# Shaping a minibinder against a PaREP1 family protein

The target is a PaREP1 family protein from Acidianus, possibly a single domain of it.

Target sequence: MTSIDIPEGIYLELKKKSEISNKPIEDILTDIVLSTLNTEEEIRVLQSLSYEMEKRGDLLEEKGDLVSAGEAYWKSLSFILKAIGLRLGFEISTYQDYFSIIDYLSYKTGRNSLIVDFLNSEKLHGEFHPRPQDDNSFTIRRSHLKTLLTVLRQMITQTEITY

Starting binder: GEEEELEEIKTSFEKIYDYLIENFTDADGVALAKDFADLYKLSIESGDSDEIDRAFRAVFRKYRPFLKKHRKARRAILGFLALVLKRFN

Predicted starting complex, target first:
């Protein structure tokens, strides 16, 4: 984790954007920075962010904060899927785009398990599952998330996925 | 079996193609619809799923700004590719 001091005027504008979009300031900053990158830079940063969010999920799970851990794990998956999308020549901008990419990848590679892993992984995202997560179901969902992350990271480096 | 799969692909193509020509009359939209029709022909004529996949990805790159702007078109064409590749599994 790193921190910086920013001018109050900049902070207030970030807070306004956060309130308008209903997103944390961290997410606003991430979106702004990603928007300034060329495609190759964005792919590299998204992969790095995916690893960072997975580590954050691990730490939060270790602390017992399963709601926050689930959101961090979901962000990790979101970032690697966005990177894969860019590699394939298209951009994820809606939730349905994630499912569309998983469908494509499952049939491209013959790996139907990607669909099952994704359906379990999305349950880590509180927006789709408003009920509290418990230790047993969280462990199952996280296991599918970890499997999916491993596979997707291998795919993004392989020739059949890359251009 | 295979006849049902090809009919599903044809029906999906016609729905998406009609959507494209009805909603996009600018030069890029017209060109995309034409290239999508060529991808459909390749999809039913080719026995090589890698050839099909590469051709779709080339079209995605060619029309990246357009497809970034038009999410329904982007999603429909990617969904069509997934449907086509399903035949090879």
């Amino acid at each position: 984790m790193t921190s910086i001091d920013i001018p109050e005027g900049i902070y207030l504008e970030l807070k306004k954007k956060s309130e308008i979009s209903n997103k944390p300031i961290e997410d606003i900053l991430t979106d702004i920075v990603l928007s300034t990158l060329n495609t190759e830079e964005e792919i590299r940063v998204l992969q790095s962010l995916s690893y960072e969010m997975e580590k954050r999920g691990d730490l939060l799970e270790e602390k017992g904060d399963l709601v926050s851990a689930g959101e961090a794990y979901w962000k990790s998956l979101s970032f690697i899927l966005k990177a894969i999308g860019l590699r394939l020549g298209f951009e994820i901008s809606t939730y349905q785009d994630y499912f569309s990419i998983i469908d494509y990848l499952s049939y491209k590679t013959g790996r139907n398990s990607l669909i099952v892993d994704f359906l379990n992984s999305e349950k880590l995202h509180g927006e789709f599952h408003p009920r509290p997560q418990d230790d047993n179901s969280f462990t199952i969902r996280r296991s599918h998330l970890k499997t999916l992350l491993t596979v997707l990271r291998q795919m993004i480096t392989q020739t059949e996925i890359t251009y | 079996g295979e006849e049902e799969e090809l009919e599903e692909i044809k029906t999906s193509f016609e729905k998406i193609y009609d959507y494209l020509i009805e909603n996009f009359t600018d030069a890029d939209g017209v060109a995309l619809a034409k290239d999508f029709a060529d991808l459909y022909k390749l999809s039913i004529e080719s026995g090589d799923s890698d050839e099909i996949d590469r051709a779709f990805r080339a079209v995605f790159r060619k029309y990246r700004p357009f497809l970034k702007k038009h999410r329904k078109a982007r999603r429909a064409i990617l969904g069509f590719l997934a449907l086509v590749l399903k035949r090879f599994n």

Every structure and outcome here comes from computation, so better and worse refer to predictions rather than measured affinities.

## The binder's fourth helix

What does L81P do in the middle of the binder's fourth helix? It ranks worse than the starting design. L81 rests against the target's Y104, and with proline the model cannot place the binder reliably. Proline lacks a backbone NH and tends to kink a helix, which probably compounds the loss of leucine's hydrophobic surface.

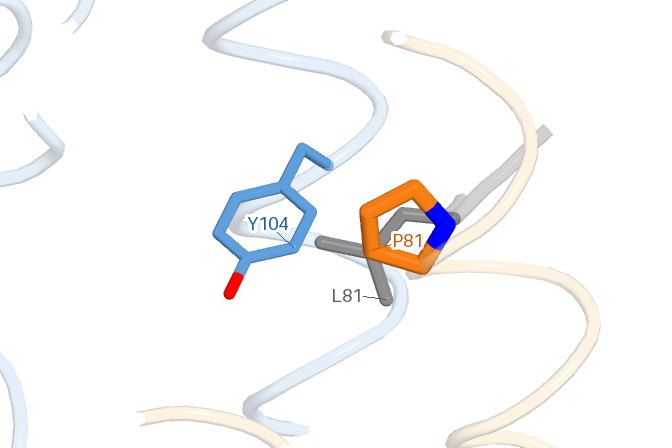
L81P beside the target's Y104, with the old side chain in gray, the new one in orange and the target in blue. Each close-up shows one of several predicted models, with close polar atoms joined by dashes; the discussion ignores those that don't recur across predictions.

How does R71P fare at the start of that helix? It ranks far better and becomes the best design so far. R71 only grazes the target's S93 and T94, and proline just brushes T94, so direct contact explains little. Proline suits the first turn of a helix and may steady this one. Nearby, the binder's R75 gains a hydrogen bond to the target's T94 and contact with S100.

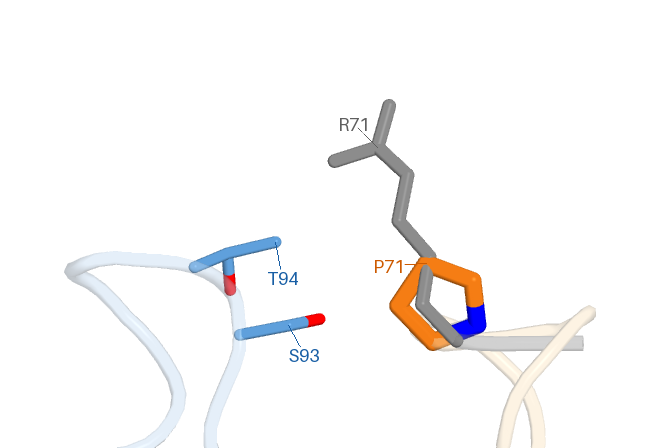
R71P with the target's S93 and T94.

What about L78F, two turns along? Computed binding drops sharply, and leucine stays. L78 sits among the target's F90, S100 and Y104, and phenylalanine also reaches I101. However, the binder's R75 loses its salt bridge to the target's D97, and the binder's R74 loses some contact with the target's E91. The ring may be crowding these neighbors.

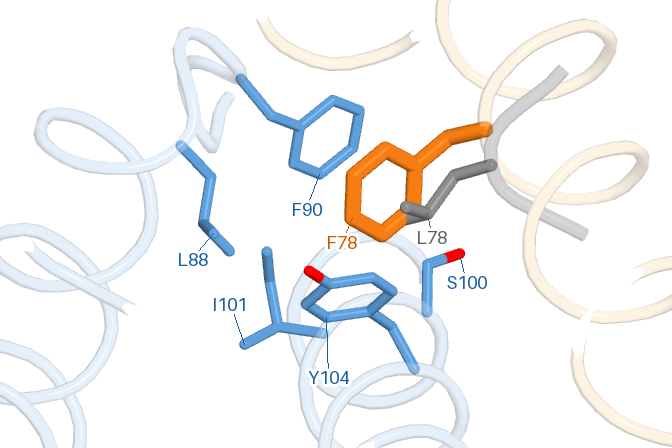
L78F with the target's L88, F90, S100, I101 and Y104.

## The third helix and the binder's tail

What happens with R61Q/N89F, in the third helix and at the C-terminus? The pair ranks worse and is dropped. At binder position 61, a hydrogen bond to the target's T162 backbone gives way to one with its R87 backbone. The binder's N89 hydrogen bonds to the backbone of the target's Y107 and G110, whereas phenylalanine simply lies against Y107, T109 and G110. Either substitution could be responsible.

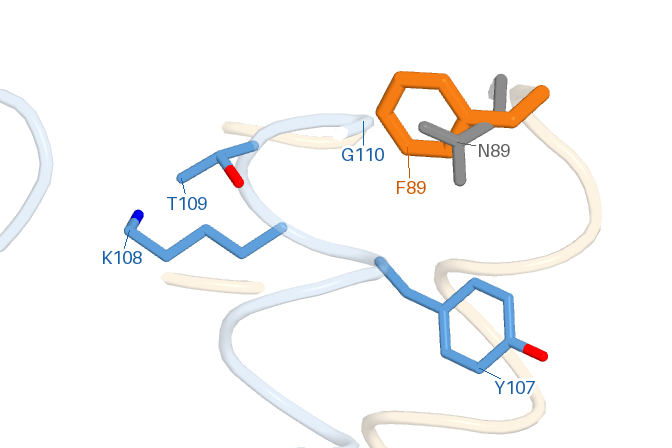
N89F with the target's Y107, K108, T109 and G110.

Does F60M, also in the third helix, make a difference? The ranking is about the same, and phenylalanine is retained. F60 leans on the target's G89, while methionine hardly reaches L88 and G89. This contact appears to contribute little.

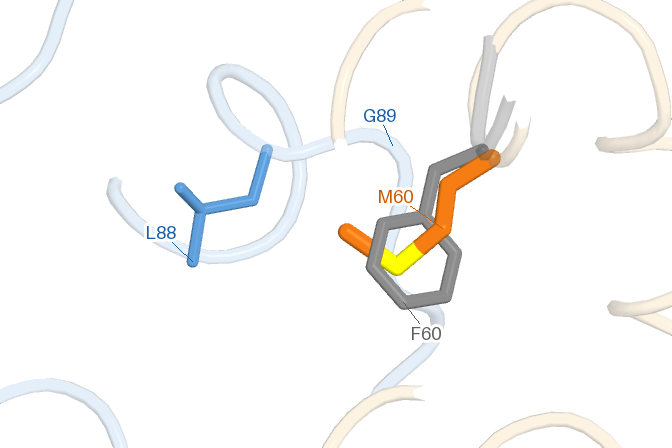
F60M with the target's L88 and G89.

How does N89D do at the tail? It is computed to be unfavorable, so asparagine remains. Aspartate makes only glancing contact with the target's Y107, G110 and N112, and the backbone hydrogen bonds disappear. Although similar in shape to asparagine, it cannot donate a hydrogen bond to a backbone carbonyl, a likely reason for the decline.

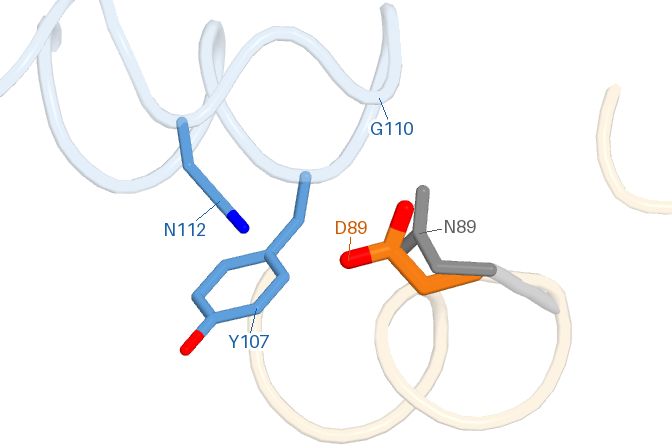
N89D with the target's Y107, G110 and N112.

## The two ends of the fourth helix

What comes of R74H/K86Y, at opposite ends of the fourth helix? The design ranks far worse and is set aside. R74 contacts the target's F90, hydrogen bonds to S93 and the E91 backbone, and forms a salt bridge with D97. The binder's K86 lies along the target's Y107. Histidine lacks arginine's reach and dependable charge, but the variant has no trustworthy modelled arrangement, and the two effects cannot be separated.

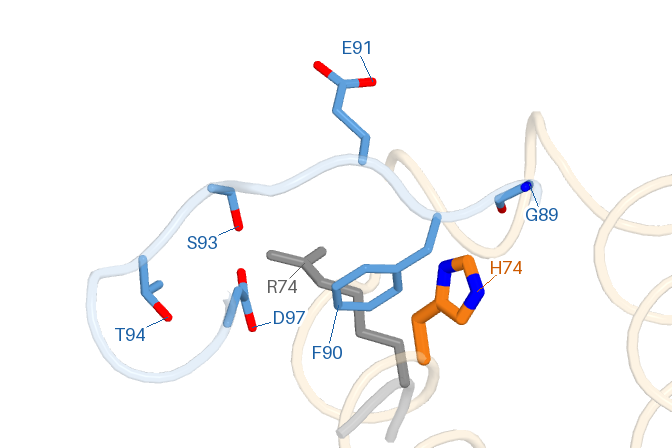
R74H with the target's G89, F90, E91, S93, T94 and D97.

And R75M/K86H? Computed binding goes down, so neither is kept. R75 hydrogen bonds to the target's T94, forms a salt bridge with D97 and touches Q96 and S100. Methionine keeps only Q96, while histidine at binder position 86 still meets the target's Y107. The lost polar bonds are a plausible cause, though the histidine may contribute too.

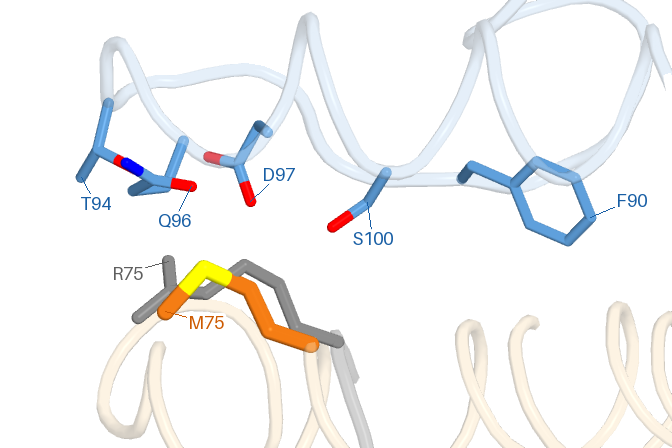
R75M with the target's F90, T94, Q96, D97 and S100.

What does K86W do by itself? It ranks worse than the best design so far, and lysine stays. Both side chains rest on the target's Y107, so the large ring finds no new partner. Small contact shifts elsewhere do not clearly explain the result.

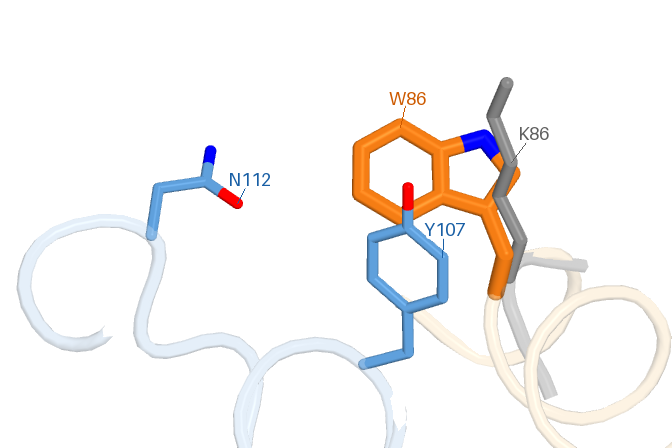
K86W with the target's Y107 and N112.

## Around the target's S100 and Y104

What is the effect of G79N, midway along the fourth helix? Computed binding goes up, and the substitution joins R71P in the best design so far. Glycine has no consistent contact with the target, whereas asparagine hydrogen bonds to its S100. The new bond probably helps, and replacing a flexible glycine may also firm up the helix.

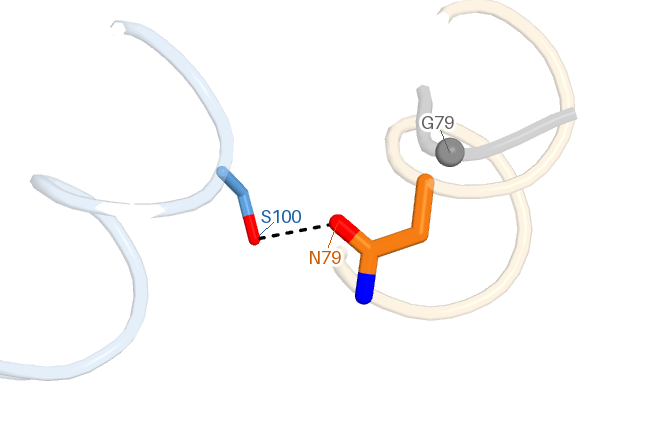
G79N with the target's S100.

How does R75Y, one turn earlier, compare? It ranks worse, leaving arginine in place. Tyrosine touches only the target's Q96, giving up the hydrogen bond to T94 and the salt bridge to D97. Methionine loses the same bonds, which suggests that this position benefits from a long, positively charged side chain.

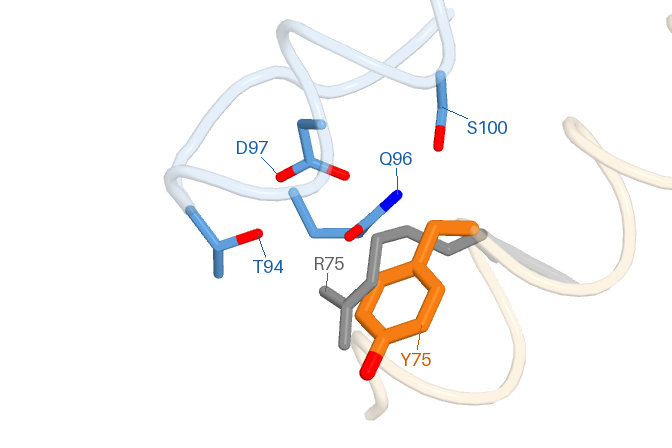
R75Y with the target's T94, Q96, D97 and S100.

What does L78F do now that the binder carries N79? The substitution is computed to be unfavorable and is not adopted. The ring adds the target's L88 and I101 to leucine's partners, F90, S100 and Y104. Yet the binder's R74 and R75 lose some contact with the target's E91 and D97, respectively. Again, a fuller hydrophobic patch seems to come at the neighbors' expense.

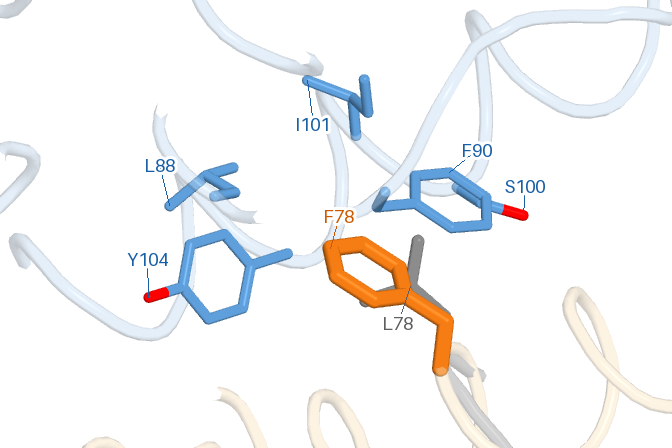
L78F with the target's L88, F90, S100, I101 and Y104.

What about L78I at the same position? Computed binding falls steeply, and leucine is kept. Isoleucine still meets the target's F90 and S100 but loses Y104. It is the same size as leucine but branches closer to the backbone, which may leave it the wrong shape to span the patch.

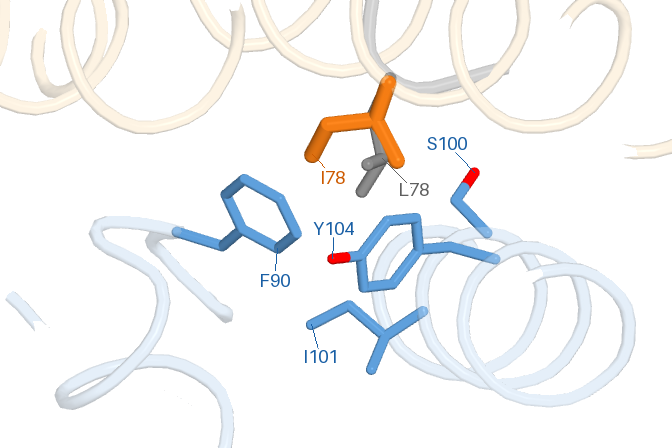
L78I with the target's F90, S100, I101 and Y104.

How does D53R fare, over in the third helix? It ranks far worse and is discarded. D53 sits against the target's Y104, hydrogen bonds to it and forms a salt bridge with K108. With arginine, the predicted placement becomes unreliable. The substitution removes a well-matched acid and would put a positive charge beside that lysine.

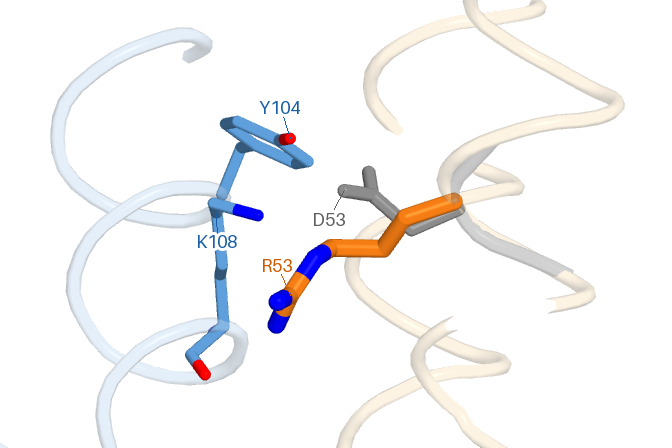
D53R laid onto the earlier design's pose, with the target's Y104 and K108.

What follows from L78A/A82M, a turn apart on the fourth helix? The pair is computed to be strongly unfavorable and goes no further. L78 covers the target's F90, S100 and Y104, and the binder's A82 tucks against the target's D103 and Y104. The variant yields no dependable complex. Alanine could leave a hole and methionine could crowd a tight spot, but neither is tested alone.

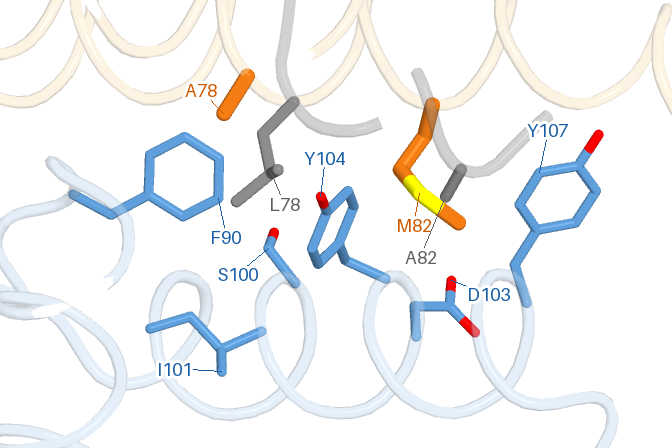
L78A/A82M with the target's F90, S100, I101, D103, Y104 and Y107.

Where does D53L/N89L lead? It ranks far worse, so both original residues stay. Leucine side chains can supply neither D53's polar bonds to the target's Y104 and K108 nor N89's hydrogen bond to the target's Y107 backbone. The model cannot settle on a placement. Each position also suffers from a different single substitution, so both losses may matter.

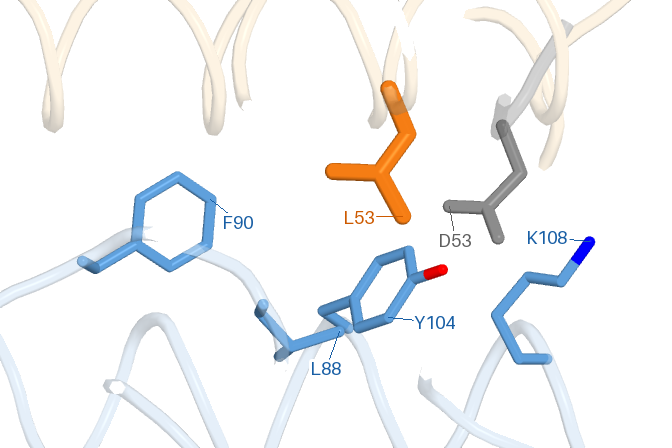
D53L with the target's L88, F90, Y104 and K108.

What does R74M/L78F do along the fourth helix? Together they rank better, and both are carried forward. Methionine gives up arginine's bonds to the target's E91, S93 and D97 and settles against F90, while the ring spans L88, F90, S100, I101 and Y104. The binder's R75 trades its hydrogen bond with the target's T94 for one with S93 and also meets F90.

L78F alone ranks worse on this same background, so its effect depends on position 74. Methionine may accommodate the ring more easily than an arginine tied into polar bonds. No step tests R74M alone, so its own share is unknown.

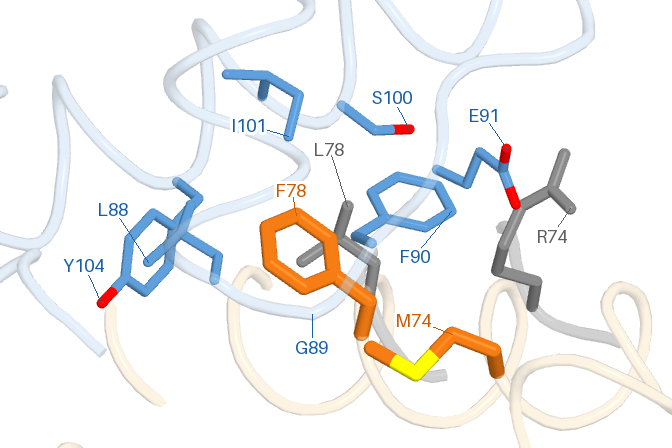
R74M/L78F with the target's L88, G89, F90, E91, S100, I101 and Y104.

And A82V, one turn on from that ring? Computed binding rises, and valine is kept. In the best design so far, A82 touches only the target's Y104, whereas valine also reaches D103 and Y107. The binder's L85 loses contact with the target's K108, but the modest added bulk appears to fill the space well.

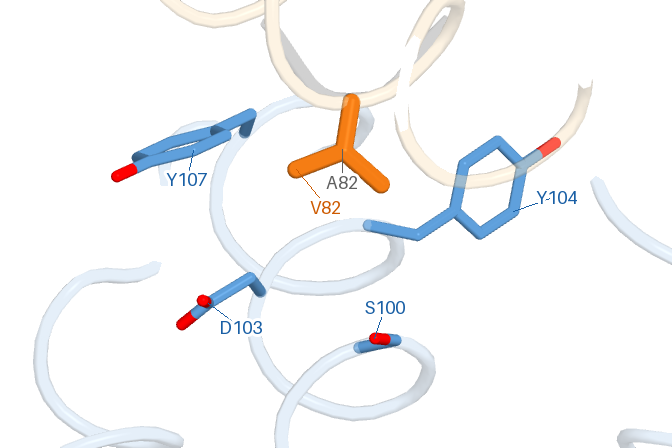
A82V with the target's S100, D103, Y104 and Y107.

## The interface as a whole

The best design overall carries R71P/R74M/L78F/G79N/A82V. It ranks far better than the starting binder, and its interface is predicted with confidence.

Final binder: GEEEELEEIKTSFEKIYDYLIENFTDADGVALAKDFADLYKLSIESGDSDEIDRAFRAVFRKYRPFLKKHPKAMRAIFNFLVLVLKRFN

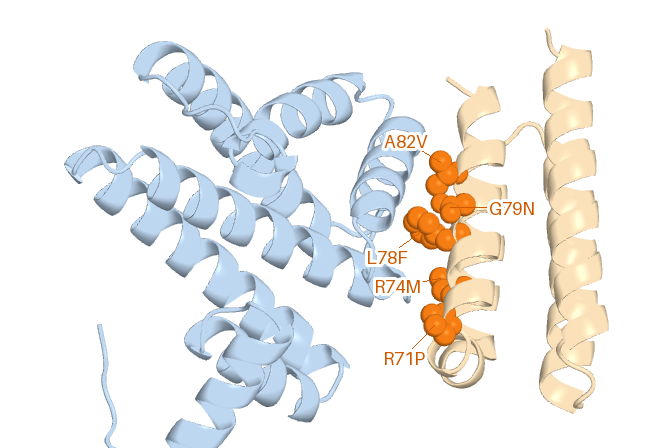
The final complex, with the target in pale blue, the binder in pale orange and the side chains that differ from the start as orange spheres.

The predictions favor a hydrophobic helix face laid across the target's F90, Y104 and Y107. On the binder, that means phenylalanine at 78 paired with methionine at 74, and a compact valine at 82, supported by L81 and L85. Proline is favored at 71, where the helix begins.

Around that core, the models prefer matched polar side chains: an acid at binder position 53 for the target's Y104 and K108, arginine at 75 for its D97, asparagine at 79 for its S100, and asparagine at 89 for its Y107 backbone. The binder's R57 also hydrogen bonds to the backbone of the target's C-terminal residues, though no step probes it.

The predictions argue against proline at binder position 81, a positive charge at 53, a negative charge at 89, tyrosine at 75 and tryptophan at 86. At 78, they disfavor isoleucine, and also phenylalanine while arginine remains at 74.